Side-chain recognition between a minibinder and YitW

The binder covers a surface of the N-6 adenine-specific DNA methylase YitW that is built mostly from loops, with short helical stretches among them. Aromatic rings, prolines and aliphatic side chains lie there alongside threonines and acidic residues.

Target sequence: MRDKMRDGETIKNDIINQLATVIDPELNVDVVNLGLIYEIDLDKDGICLINMTLTTPACPLTGYLIDSITQAVKKVPEVKNVDVEFVWYPVWTPDRMSDAAKKYFNIDEKQD

Starting binder, 73 residues: NPSLATRKRKMKLARIMIKNLIIILKAIIKLENEAESPDVEIEVFGKFMNLKELKELFDEQSQKFIRFLKRIQ

Predicted structure:
């Protein structure tokens, strides 16, 4: 049933689910729950653009993350290639994390 | 009272925010020392910004950091 309705929303959700398997090794939380993914775009040719940032101060992890993201997202049948673009603006802060990640870090969810 | 592991995880987030504040501050110092006009820009976070914009970003990020520190107590 679900497999016969492969609209863009379904495909994007599958991409998000695959991204959620990629763990930032410094914070031990997946890149989706950390709020590192700024934009996901899949074009008609199957090229998936991932705009994301990093919370890790060490640049050497970029290769690991590119490889991990590429392998995970290519599991989605409609994705033929993955292009990961690192962007640094807006500046990442912990406020971008999901409620689940904030609970993992035991951060008060109230705005005050 | 959070566990020691929880405090270490919180402090790692704090250090990330501090590193970003230091990046902005270094850019401010560089423009204050070297810029010949207020319109001179420097590339920070992949975006070109002048001194006014950098000071505004520093104020914004500093307030976010202070608020974050209150939330992790």
């Amino acid at each position: 049933m679900r497999d016969k309705m492969r609209d863009g929303e379904t495909i994007k959700n599958d991409i998000i689910n695959q991204l959620a398997t990629v763990i930032d090794p410094e914070l031990n939380v997946d890149v989706v729950n950390l709020g590192l993914i700024y934009e996901i775009d899949l074009d008609k040719d199957g090229i998936c653009l991932i705009n994301m940032t990093l919370t890790t101060p060490a640049c050497p992890l970029t290769g690991y993350l590119i490889d991990s993201i590429t392998q995970a997202v290519k599991k989605v049948p409609e994705v033929k290639n993955v292009d990961v673009e690192f962007v640094w603006y807006p500046v990442w802060t912990p406020d971008r994390m999901s409620d689940a990640a904030k609970k993992y870090f035991n951060i008060d969810e109230k705005q005050d | 009272n959070p566990s020691l592991a929880t405090r270490k995880r919180k402090m790692k987030l704090a250090r990330i925010m501090i590193k970003n504040l230091i990046i902005i501050l270094k850019a401010i110092i560089k423009l204050e020392n070297e810029a010949e006009s207020p319109d001179v820009e420097i590339e920070v976070f992949g975006k070109f910004m002048n001194l006014k914009e950098l000071k505004e970003l520093f104020d914004e990020q500093s307030q976010k950091f202070i608020r974050f520190l209150k939330r992790i107590q």

All the structures and outcomes described here come from computation, and none has been checked by experiment.

In the starting complex, the binder's first helix lays R9, L13 and I16 across target residues that include Y104, F105, L27 and W92. A loop and the second strand bring binder F45 and K47 to target W88, Y89 and V91, while the second helix presents F68 and R71 to target P94, D95 and I107. Each trial edits the incumbent, the best design so far, and is compared with it.

The first trial, N50T+E56I, has no expected effect on affinity. Binder position 50 is in a loop and position 56 in the second helix, and neither holds a lasting contact with the target before or after. The starting design remains the incumbent.

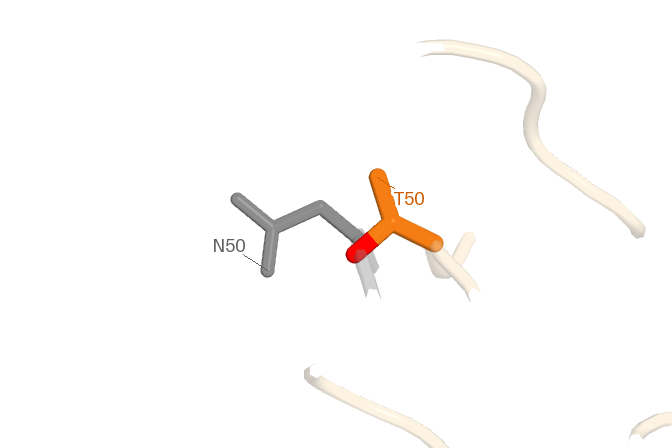
The N50T edit, with the old side chain gray and the new one orange; target residues, blue in the close-ups, are too distant to appear here. Each close-up shows one of several predicted models, with close polar atoms joined by dashes; only those that persist from model to model count as bonds in the text.

For K47V, the predicted consequence for complex formation is a gain. Both side chains rest against target Y89 from the second strand, but with valine present, binder M49 also reaches that ring. A β-branched residue suits a strand and may steady this one against the tyrosine. K47V is carried forward.

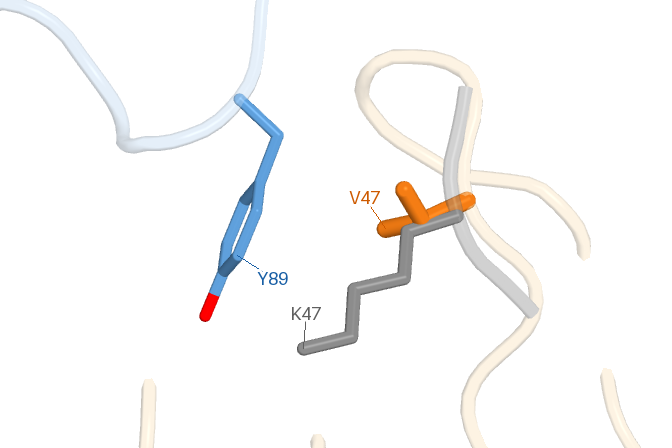
The K47V edit beside target Y89.

Once K10D+L13W is in the sequence, predicted affinity is far lower. In the incumbent's first helix, K10 lies against target N106, and L13 fits among target L27, P94 and F105. The variant cannot be placed reliably on the target, so its contacts are unknown. Tryptophan may be too large for the leucine's site, and aspartate may suit this acidic region poorly, but the two effects cannot be separated. Neither edit is kept.

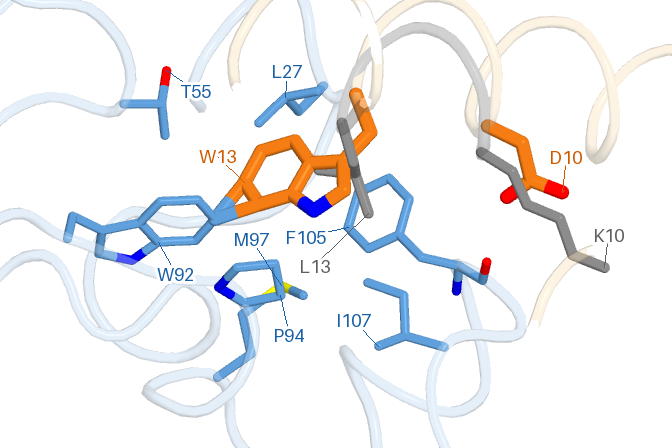
The L13W and K10D edits with target L27, T55, W92, P94, M97, F105 and I107.

The modelled effect of K10Q on affinity is beneficial. Where lysine leaned on target N106, glutamine forms a hydrogen bond to the backbone of target F105. Its neutral amide probably makes a better partner for this stretch of main chain. K10Q joins the incumbent.

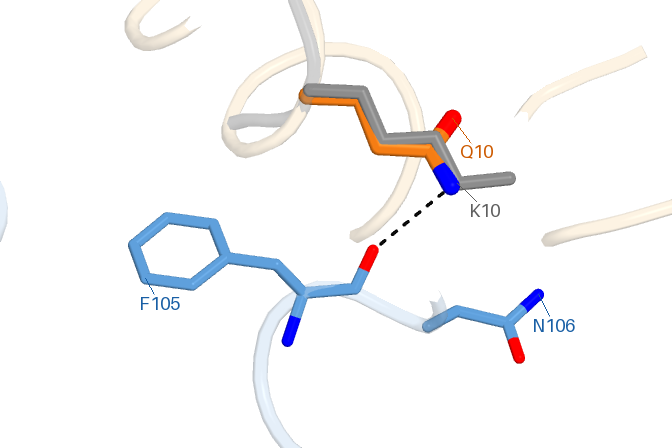
The K10Q edit with target F105 and N106.

F68A brings a predicted loss in complex formation. The phenylalanine, on the second helix, covers target P94 and I107, whereas alanine keeps no stable contact. Binder K12 also loses its hydrogen bond to the backbone of target E26. The missing nonpolar cover is the likely cost, despite some new contacts elsewhere, and F68 stays.

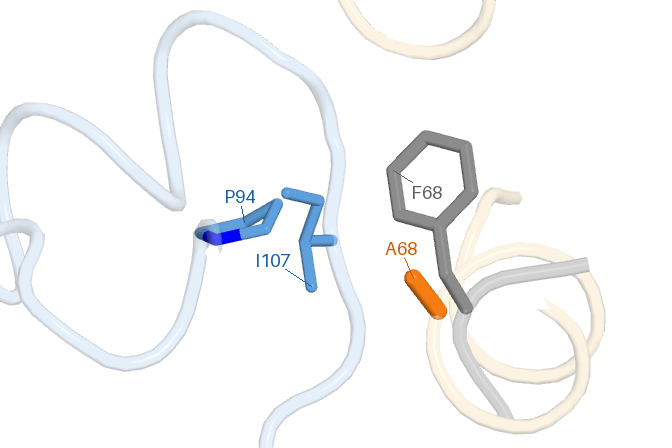
The F68A edit with target P94 and I107.

With V47K+K64I in place, affinity is expected to be about the same. On the second helix, isoleucine settles against target T93, which K64 only grazed, but binder M17 loses that same threonine. Lysine at position 47 still meets target Y89, while binder M49 leaves it. Gains and losses may cancel, and the incumbent stands.

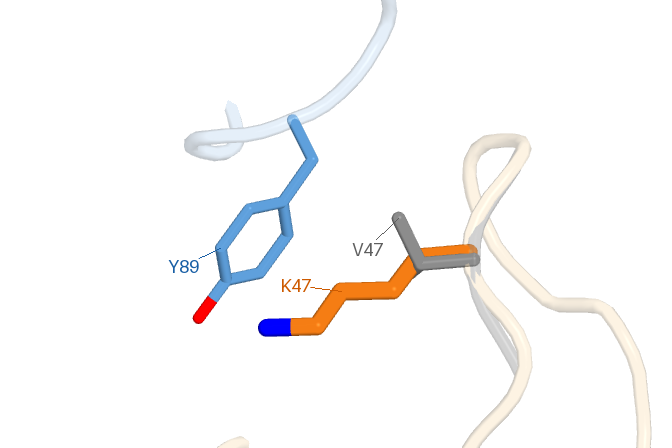
The V47K edit beside target Y89.

Little effect on affinity is expected from R71K. Lysine preserves this second-helix position's salt bridge to target D95 and its contact with I107, and also pairs with target E109. Either long, positively charged side chain appears to serve. The incumbent keeps arginine.

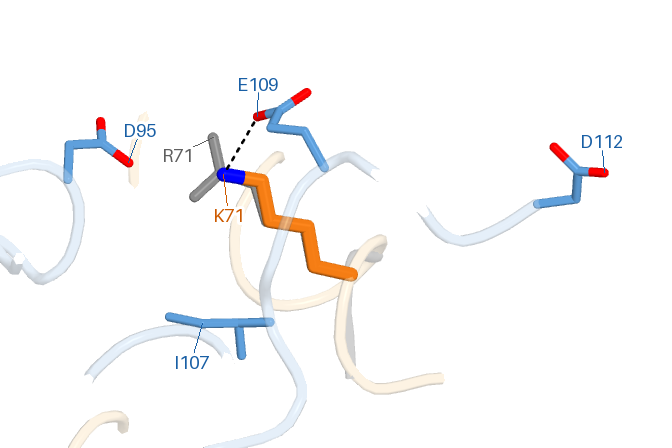
The R71K edit with target D95, I107, E109 and D112.

For R9W+I16Y, the computed consequence for binding is a large loss. Both positions are on the first helix. Tryptophan gives up arginine's hydrogen bond to the backbone of target Y104 and lies against E26, L27 and F105. Tyrosine keeps isoleucine's contacts with target T55 and W92, trades L27 for P57, and hydrogen-bonds to the backbone of L54. Farther along the helix, binder N20 loses target T56 and binder I23 loses P57. The larger rings may displace the helix, though neither edit can be blamed alone. Both are dropped.

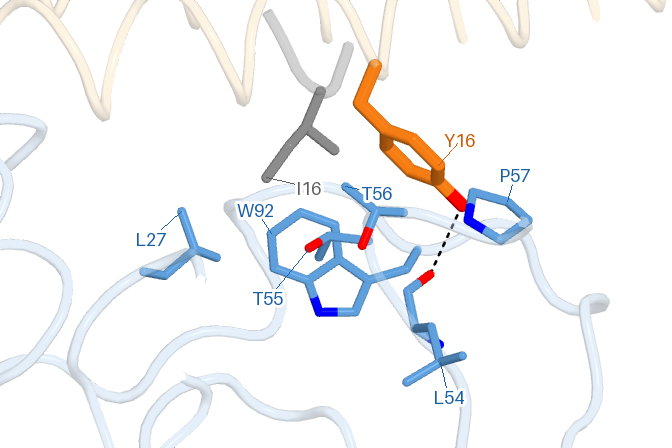
The I16Y edit with target L27, L54, T55, T56, P57 and W92.

Once T6S+V47K is introduced, modelled affinity is essentially unchanged. Threonine and serine alike only brush target F105 and N106 from the first helix. Lysine again keeps target Y89 while binder M49 loses it, and binder R71 gains contact with target D108. Any advantage of valine at position 47 thus seems to depend on the rest of the sequence. The incumbent is retained.

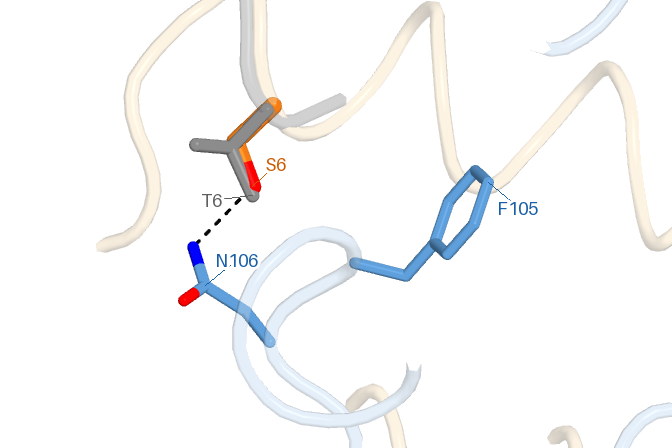
The T6S edit with target F105 and N106.

The predicted effect of F45Y on affinity is negligible. Either ring on this binder loop sits against target P57, W88, Y89 and V91, so the added hydroxyl seems to be accommodated. Elsewhere, binder K19 takes over from N20 against target T56. Phenylalanine stays.

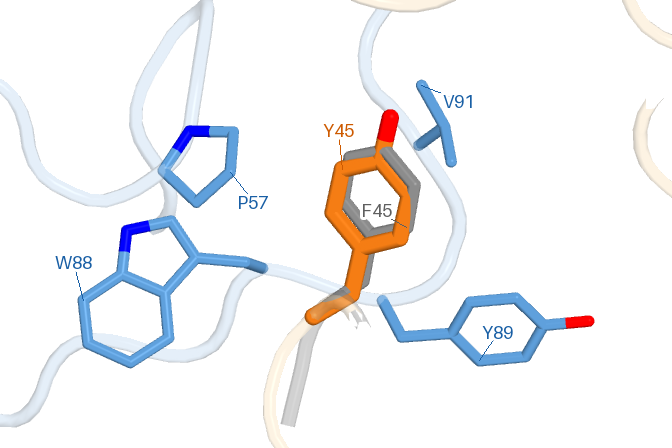
The F45Y edit with target P57, W88, Y89 and V91.

P2F+R9F makes no appreciable difference to predicted complex formation. Position 2, in the binder's opening loop, loses its faint contact with target N106. At position 9, phenylalanine forfeits the hydrogen bond to target Y104 but finds L27, V29 and M97 in addition to F105. Nonpolar burial may repay the lost bond, which suggests that a ring is not in itself excluded here. The pair is not adopted.

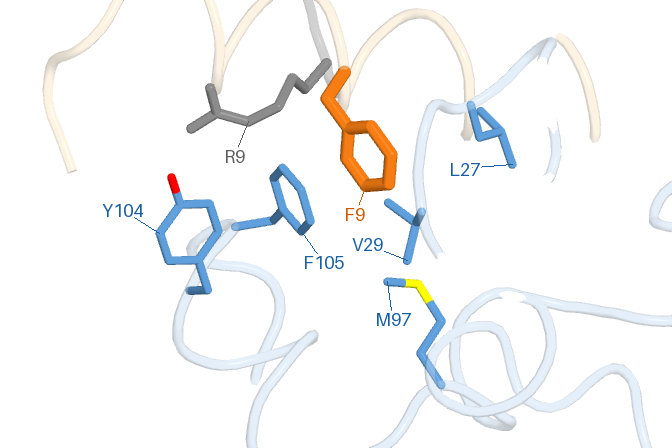
The R9F edit with target L27, V29, M97, Y104 and F105.

With P2N+K70R in the sequence, predicted affinity is higher. Asparagine hydrogen-bonds to target N106, which proline scarcely reached. On the second helix, R70 skims target Q111 and D112, where lysine had no lasting contact, and the neighbouring R71 gains a main-chain hydrogen bond with target D108. Either edit could contribute, and both enter the incumbent.

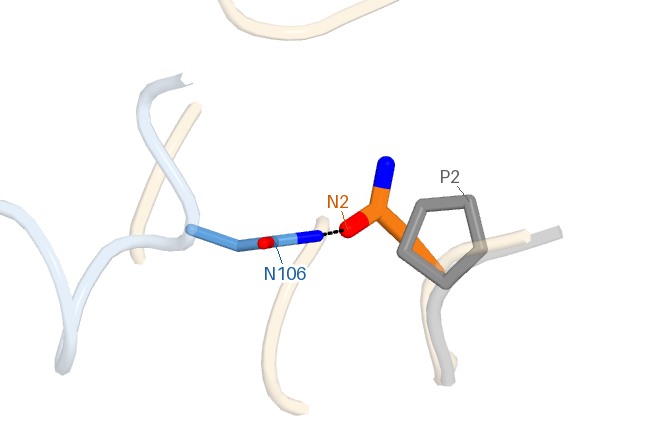
The P2N edit beside target N106.

The expected effect of Q10M+R70K on affinity is strongly detrimental. Methionine cannot donate glutamine's hydrogen bond to the backbone of target F105, and it makes only glancing contact. Lysine at position 70 falls away from the target, and binder R71 loses its salt bridge to target D112 and its contact with E109. Polar attachments on both helices appear to loosen together, so the share of each edit is unknown. Q10 and R70 remain.

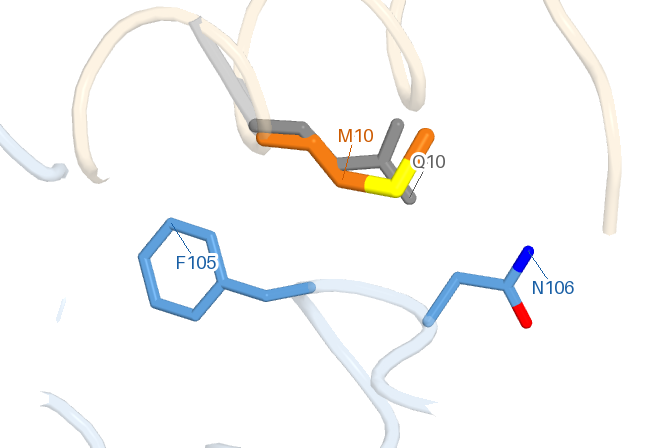
The Q10M edit with target F105 and N106.

For F45L, the modelled result is a loss in complex formation. Leucine still meets target P57 and W88 but no longer reaches V91. Since tyrosine is tolerated here, the site probably favors the breadth of an aromatic ring. The edit is discarded.

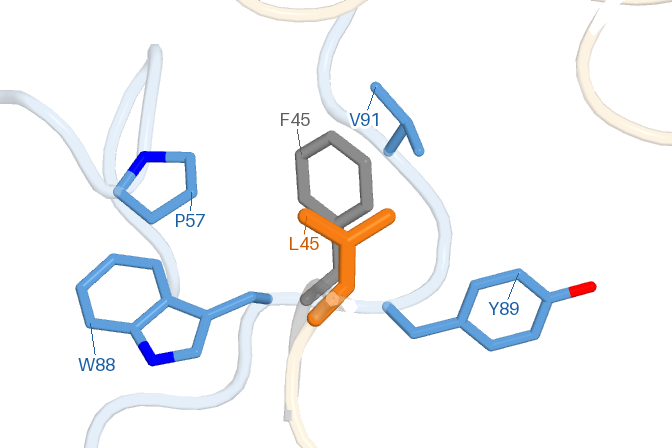
The F45L edit with target P57, W88, Y89 and V91.

Once N2P+I22S is made, computed affinity stays about level. Proline gives up the hydrogen bond to target N106, while position 22, on the first helix, has no regular target partner in either form. Binder K19 picks up target A58. The bond from N2 therefore looks dispensable, although the accompanying edit could mask a cost. The incumbent is unchanged.

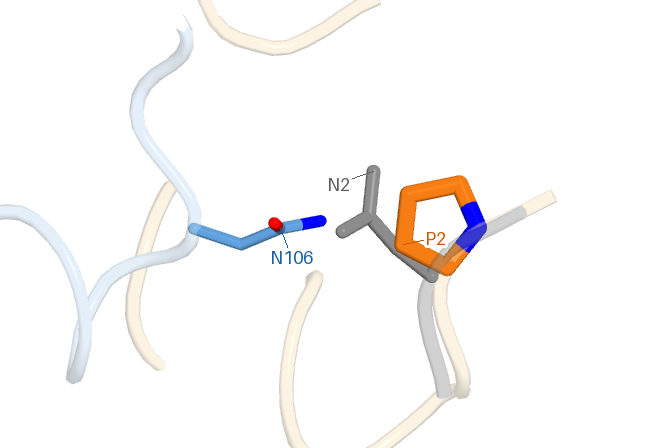
The N2P edit beside target N106.

No real effect on affinity is predicted for Q73N. The shorter amide at the binder's C terminus loses the hydrogen bond to target Q111. A bond between two chain ends, probably mobile and exposed to water, may be worth little. Glutamine is kept.

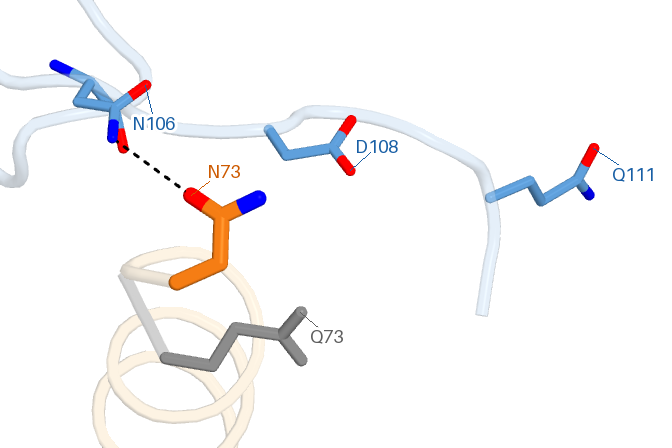
The Q73N edit with target N106, D108 and Q111.

The best design overall carries P2N+K10Q+K47V+K70R. It is predicted to bind far better than the starting design, and its interface is modelled with confidence.

Final sequence: NNSLATRKRQMKLARIMIKNLIIILKAIIKLENEAESPDVEIEVFGVFMNLKELKELFDEQSQKFIRFLRRIQ

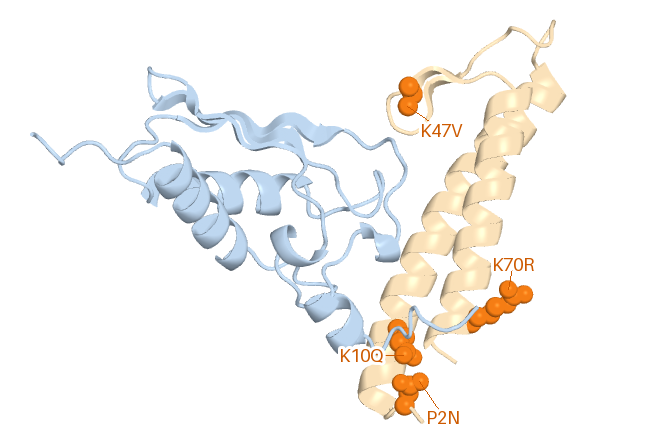
The whole final complex, with the target pale blue, the binder pale orange and the side chains that differ from the start as orange spheres.

The predictions favor a binder with a closely fitted nonpolar centre. Binder L13 and I16 lie over target L27, W92, P94 and F105, and aliphatic residues are the safer choice there, though larger rings were tried only alongside other edits. Position 45 wants phenylalanine or tyrosine to span target P57, W88 and V91, and position 68 a large nonpolar group over target P94 and I107. Valine at position 47 suits target Y89, although lysine does as well in some combinations.

Around that centre, the predictions favor glutamine at binder position 10, bonded to the backbone of target F105, and a positive charge at position 71 facing target D95. Asparagine at position 2 and arginine at position 70 are favored as a pair, while positions 9 and 73 allow some latitude. The changes to avoid are trimming the rings at positions 45 and 68, crowding the first helix as in K10D+L13W or R9W+I16Y, and giving up Q10 and R70 together.